Interviewer: This site on the endoribonuclease YbeY mixes greasy side chains with acidic ones, across a helix, several strands and their loops. How can a nanobody cover the first kind while satisfying the second?

The target is: MKVNIVNEPEKLLSAPQLKKLVQRICRYFAVKKIRNRQMLLKKKELTVVFLSRAEMKTINYQFRKKNKPTDILSFASGDPESLGELLLCLPVLEEQAKRQQHSLQHETAYMLIHGILHLLGYDHELSKAEEQLMFRLQDRCFEEISRLFRSNIQSNST

The starting nanobody is: EVQLVESGGGLVQAGESLRLSCAASGSIQDSIIVGWYRQPPGKQREGVAAILPGGGLIYAESVKGRFAISKANAKNTVYLQMNSLRPEDTAVYYCKVSQDDRAYWGQGTQVTVSS

Computed backbone of the complex, before any changes:
Amino acid sequence: MKVNIVNEPEKLLSAPQLKKLVQRICRYFAVKKIRNRQMLLKKKELTVVFLSRAEMKTINYQFRKKNKPTDILSFASGDPESLGELLLCLPVLEEQAKRQQHSLQHETAYMLIHGILHLLGYDHELSKAEEQLMFRLQDRCFEEISRLFRSNIQSNST
Amino acid sequence: EVQLVESGGGLVQAGESLRLSCAASGSIQDSIIVGWYRQPPGKQREGVAAILPGGGLIYAESVKGRFAISKANAKNTVYLQMNSLRPEDTAVYYCKVSQDDRAYWGQGTQVTVSS
């Protein structure tokens, strides 16, 4: 899966680091018994776009009639080779990370997992069972990604 | 600075088609978001269709399946194909390009759909 980063933020992760994170999430789900798993095997690219509050508010208002920024939006692509696009608002994620007492990297990784599951057709608003399934998948993926991240940090710093 | 000029508007009957064009004075290849917006009579401007950087397409629910947005980077032009037009599609249509954290708007082209 080729990952394109657009408008990479100055204060999160480098574009190569973000690409590796997204690719690892995709590889994690590609071997699980999940909805539309074949899309992860067949689609060739995924795009992640970072937007300002103003840009996110504009899209959210002009197309979804919600007059406020949000943390993430996900869109299917008209390109058959693309899994889709994830639009993230870093300033909103920063506020969420502060409120939850998490790092920005933690919040961003969790939101990317959430967005990828939406691109695969999960929607926590369809039913209680769908909500529980989706959040369980998110939490399991995040635990795996976090374990590997901690392992790599200790290896590099010792 | 990017200047945008819309064309292709006009008066049509319900059920007919129009194709709008938006010519840009500079390259739109590196634009973050490229789109069409409309302002119906007496109403606020609303989004119609947009192209995201990775080729992702956004449509307003009211136009899904009837309208198609595209761009030709070599011509610095954005298109909106509008099929099965309804009187509710009557509006001034604006092209917008987001580039370098700035938004550029065209002057608009009138589309009028009679019943």

Designer: Every structure here is predicted, and every binding outcome is computed from those structures rather than measured. Numbering runs sequentially along each chain, not by an antibody scheme. Initially, the binder's framework meets target Q62, F63 and K65, while its CDR2 loop lies across the strands.

Interviewer: What happens with L52→I in CDR2?

Designer: The leucine rests against target F75, E85 and L87. Predicted binding is weaker, and the mutant has no reliable pose. Branching next to the backbone may fit this spot poorly.

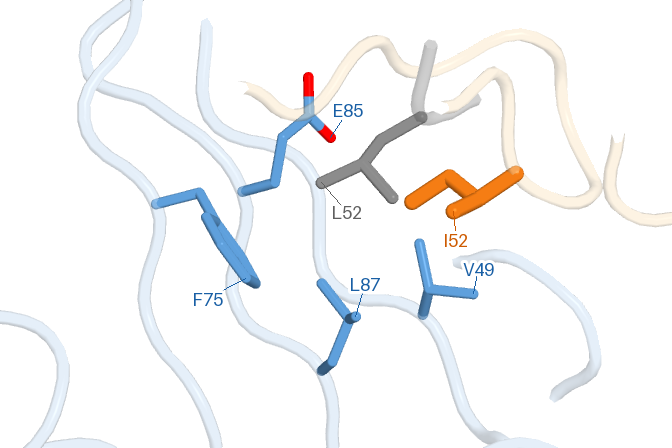
L52→I near target F75, E85 and L87, with the old side chain gray, the new one orange and target residues blue. Dashes in these pictures mark polar contacts in a single prediction; the discussion ignores those that don't recur across predictions.

Interviewer: And that swap within L52→I/G56→Y/D101→L?

Designer: Besides the leucine's packing, binder G56 has a backbone hydrogen bond to target E85, and D101 in CDR3 sits near the like-charged target E55. The mutant scores below the start and cannot be placed confidently. Any relief of charge repulsion seems insufficient.

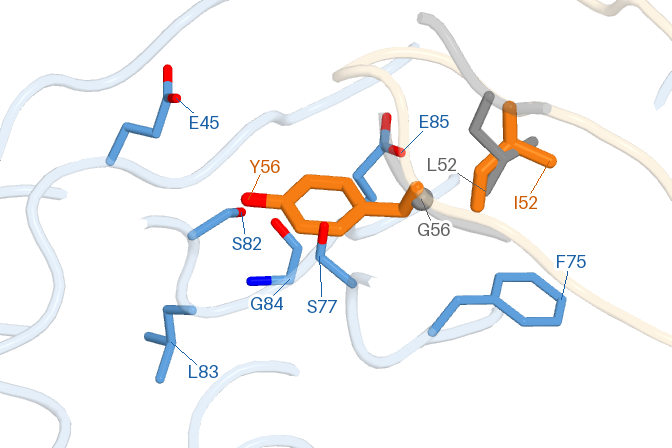
G56→Y and L52→I laid onto the earlier pose, near target F75, S77 and E85.

Interviewer: What about I32→R in CDR1?

Designer: The isoleucine only grazes target V6, N7, V49 and L51. Predicted binding is stronger, so this becomes the working design. The arginine packs against target E55 and forms a salt bridge with it, a plausible source of the gain. The pose also shifts: binder Q44 gains a hydrogen bond to target Y61, while CDR2 gives up some contacts.

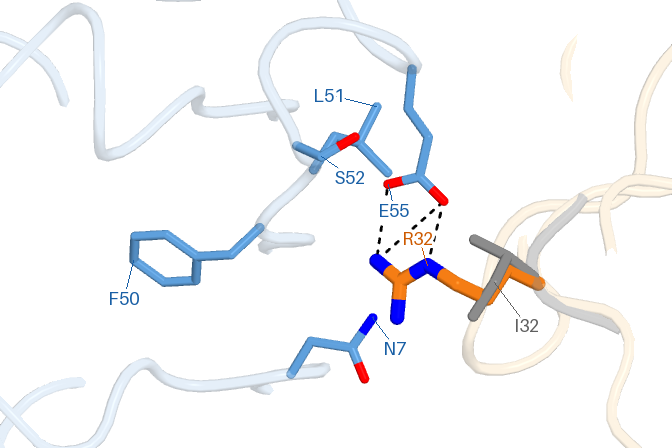
I32→R near target L51 and E55, with the old binder laid onto the new pose.

Interviewer: How does Y59→E fare?

Designer: This CDR2 tyrosine brushes target F63. The calculation disfavors the swap. Glutamate touches F63 just as lightly, but binder K64 loses its hydrogen bond to the backbone of target A76, so the cost may be indirect.

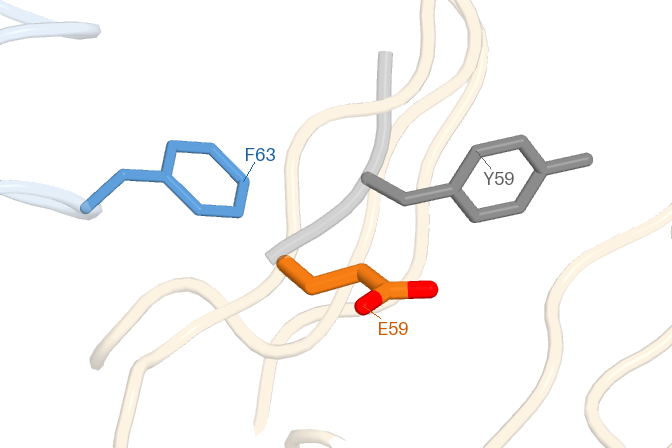
Y59→E beside target F63.

Interviewer: And G54→L/L57→V/I58→L, all in CDR2?

Designer: Binder G54 and L57 skim target V6 and E85 respectively, and I58 nestles against target I59, F63 and F75. The mutant scores far below the working design. With no dependable pose, this result alone cannot single out a swap.

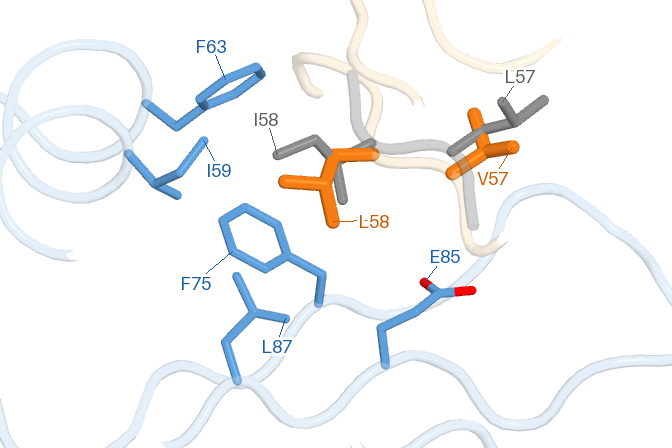
I58→L and L57→V near target I59, F63, F75 and E85.

Interviewer: What does R32→K/A50→G/Y59→H do?

Designer: The arginine pairs with target E55, while the CDR2 alanine packs against target F63 and the tyrosine brushes it. Predicted binding is much weaker, with no trustworthy pose. A shorter cation or a missing methyl could matter, but neither is tested separately.

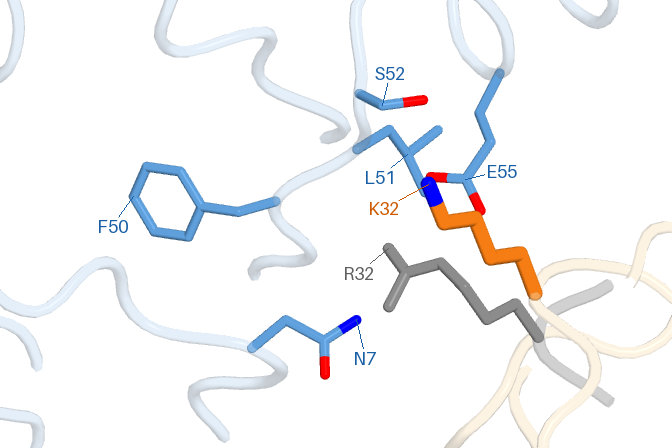
R32→K laid onto the earlier pose, near target L51 and E55.

Interviewer: What about G54→L alone?

Designer: The glycine makes faint contact with target V6. This mutant greatly underperforms in silico and has no convincing pose, so the swap could account for the CDR2 triple's result. The loop probably needs glycine's small size or backbone freedom.

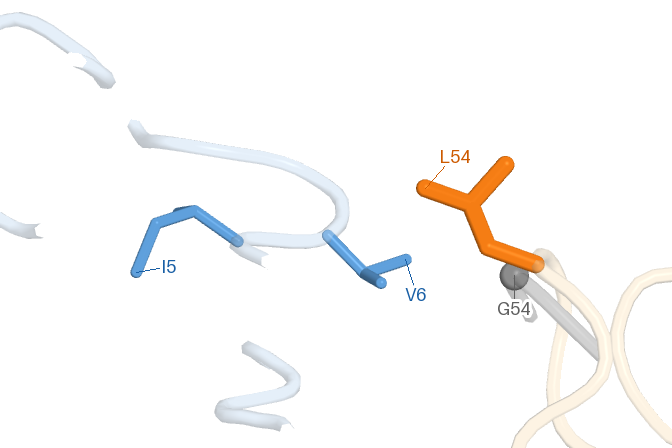
G54→L beside target I5 and V6.

Interviewer: And G56→K?

Designer: In the working design, this glycine scarcely meets target E85. The mutant scores lower, although lysine forms a salt bridge with target E45 and packs against target T47 and E85, and binder K96 gains a hydrogen bond to target T58. The contacts don't explain the loss.

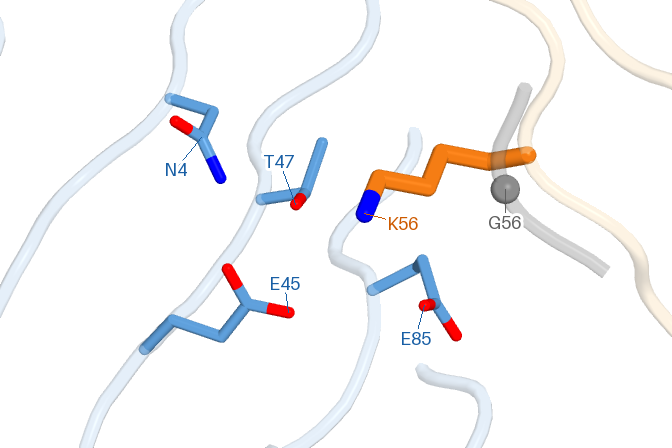
G56→K among target E45, T47 and E85.

Interviewer: How does L52→V compare?

Designer: The leucine currently leans on target L87. Predicted binding is weaker. Valine hardly reaches target V49 and L87, which, alongside the isoleucine result, suggests that both length and shape matter.

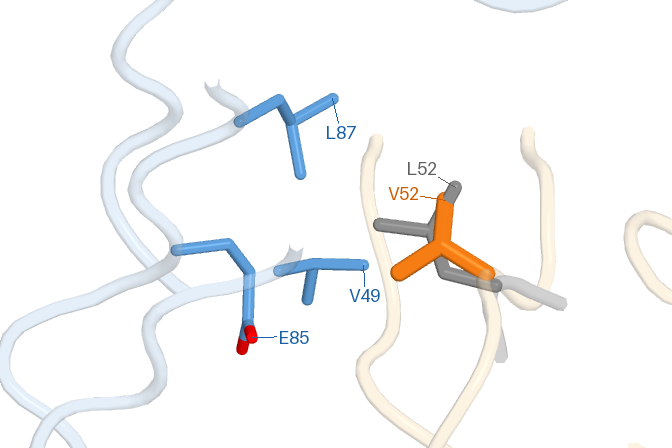
L52→V near target V49, E85 and L87.

Interviewer: What about its neighbor, P53→I?

Designer: The proline sits against target V49 and L51. The calculation favors this swap, and it joins the working design. Isoleucine only skims target V6, V49 and E85, but the pose moves. Binder Y37 regains target F63, binder L52 regains target F75, and binder G54 again hydrogen-bonds to target E85. Some packing on target E55 and I59 goes, yet the loop may be better seated overall.

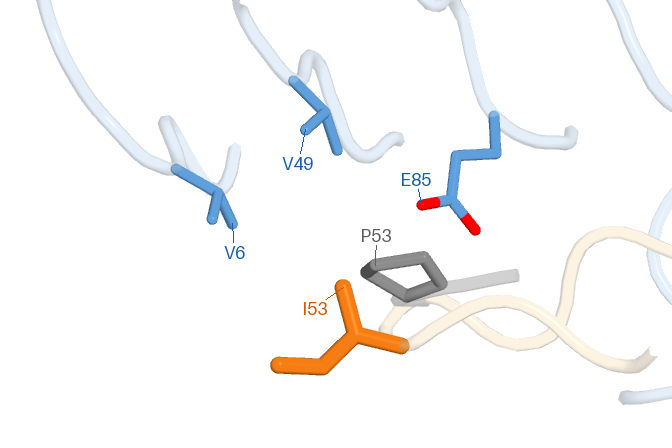
P53→I near target V6, V49 and E85, with the old binder laid onto the new pose.

Interviewer: And I33→L/L52→S/K96→R?

Designer: I33 in CDR1 contacts target I59, binder L52 covers target F75, E85 and L87, and K96 in CDR3 grazes target Q62. Predicted binding is far weaker. Serine hydrogen-bonds to E85, the new leucine only brushes target I59 and F63, and arginine finds no steady partner. Lost hydrophobic packing is a likely cause, though no swap is isolated.

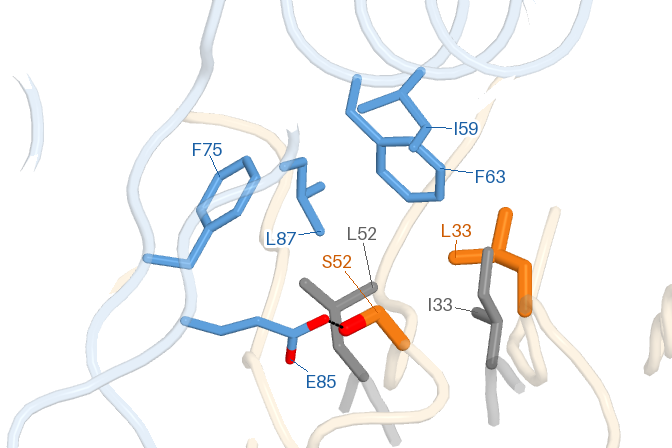
L52→S and I33→L near target I59, F75, E85 and L87.

Interviewer: What comes of R32→L/L52→N/G55→F?

Designer: These replace the salt bridge to target E55, the same leucine packing, and a CDR2 glycine whose backbone bonds to target S77, G78 and E85. The mutant is strongly disfavored by the calculation. Its placement is uncertain, and any of the swaps could contribute.

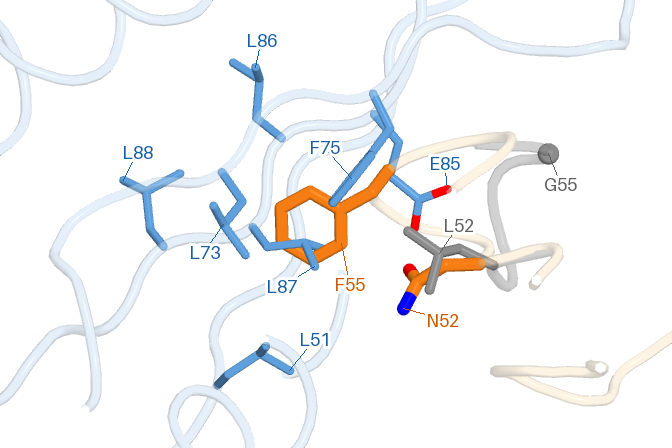
G55→F and L52→N laid onto the earlier pose, near target F75, E85 and L87.

Interviewer: How about G54→F?

Designer: This glycine's backbone now bonds to target E85. The mutant scores far below the working design, without a reliable pose. As with leucine, bulk here probably disrupts the turn.

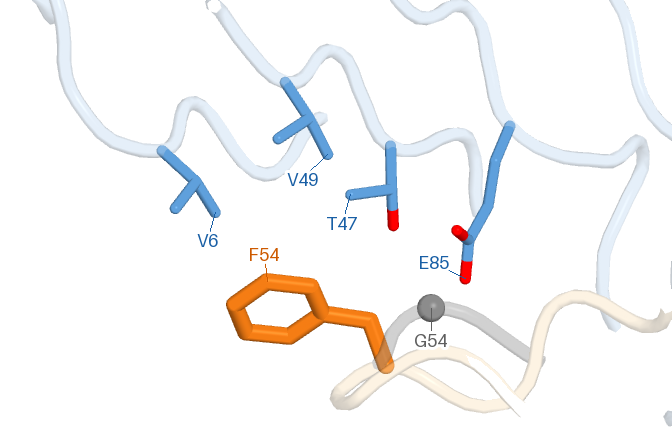
G54→F near target V6, T47, V49 and E85.

Interviewer: And G55→R?

Designer: The glycine has those backbone bonds to target S77, G78 and E85. Predicted binding is about unchanged, so the swap is not kept. Arginine retains the S77 and E85 bonds and adds salt bridges to target E45 and D79. However, the G78 bond goes, as does binder L57's packing there, perhaps cancelling the benefit.

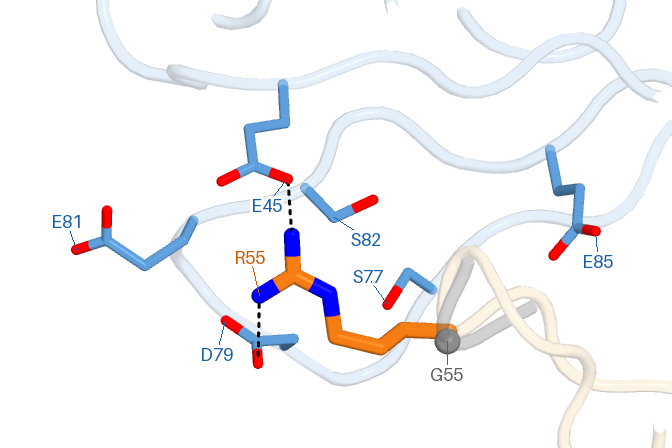
G55→R among target E45, S77, D79 and E85.

Interviewer: What about I33→L/G55→R/S98→D?

Designer: The isoleucine rests on target I59, the glycine bonds as before, and S98 in CDR3 has no steady partner. This mutant outperforms the working design in silico and replaces it. Arginine again bridges to target E45 and D79, while neither leucine nor aspartate holds a lasting contact. Since arginine alone is neutral, the gain seems to need at least one companion swap, for reasons the contacts don't reveal.

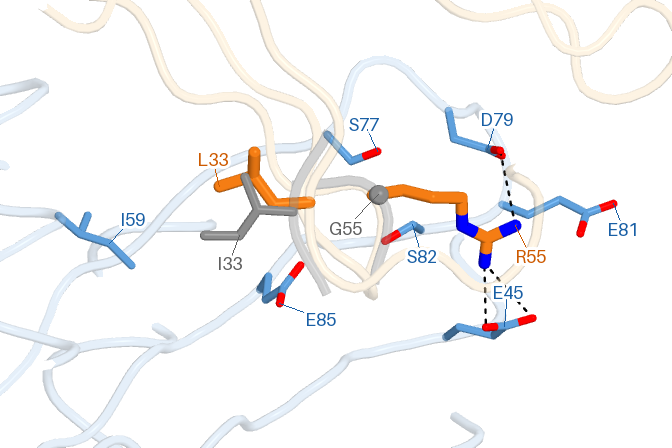
G55→R and I33→L with target E45, I59, D79 and E85.

Interviewer: And G56→D?

Designer: The glycine's backbone hydrogen-bonds to target E85. Predicted binding is much weaker, with no dependable pose. Lysine also loses here, so the loop may prefer glycine, and an acid near E85 probably adds repulsion.

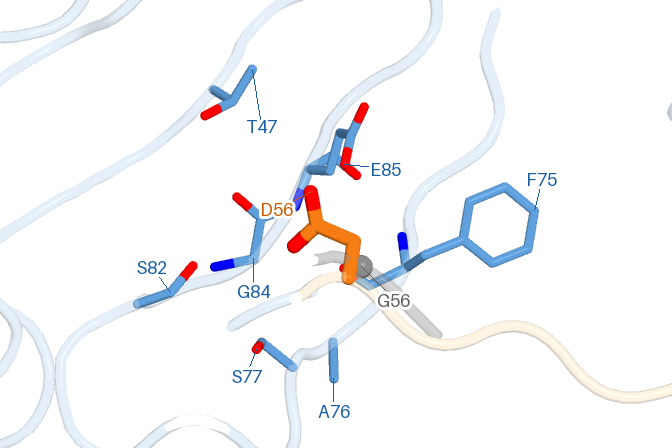
G56→D laid onto the earlier pose, near target S77, S82 and E85.

Interviewer: Which design comes out best overall?

Designer: The one carrying I32→R/I33→L/P53→I/G55→R/S98→D. Its predicted binding is far stronger than the start's, and its interface is modelled with confidence.

Its sequence is: EVQLVESGGGLVQAGESLRLSCAASGSIQDSRLVGWYRQPPGKQREGVAAILIGRGLIYAESVKGRFAISKANAKNTVYLQMNSLRPEDTAVYYCKVDQDDRAYWGQGTQVTVSS

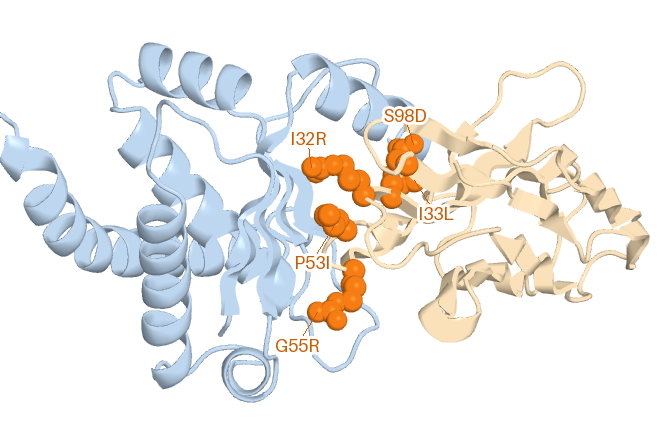
The whole final complex, with the target pale blue, the binder pale orange and side chains that differ from the start as orange spheres.

Interviewer: So what does this target want from a binder?

Designer: The predictions favor an interface carried by CDR2. Leucine at binder position 52 covers target F75, E85 and L87, binder A50 and I58 pack against target F63, and binder L57 pairs its backbone with target A76. The backbone of binder positions 54 to 56 hydrogen-bonds to target E85, with glycine preferred at 54 and 56. Framework Y37, Q44 and G47 hold the target helix at Y61 to F63.

Isoleucine at binder 53 and arginine at binder 32 are favored, although neither has a firm contact in the final model. Arginine at binder 55 reaches target E45 and D79, but scores higher only in combination. The calculations argue against shortening or rebranching binder L52, bulk at 54, either charge at 56 and glutamate at 59. A new salt bridge does not by itself guarantee stronger predicted binding.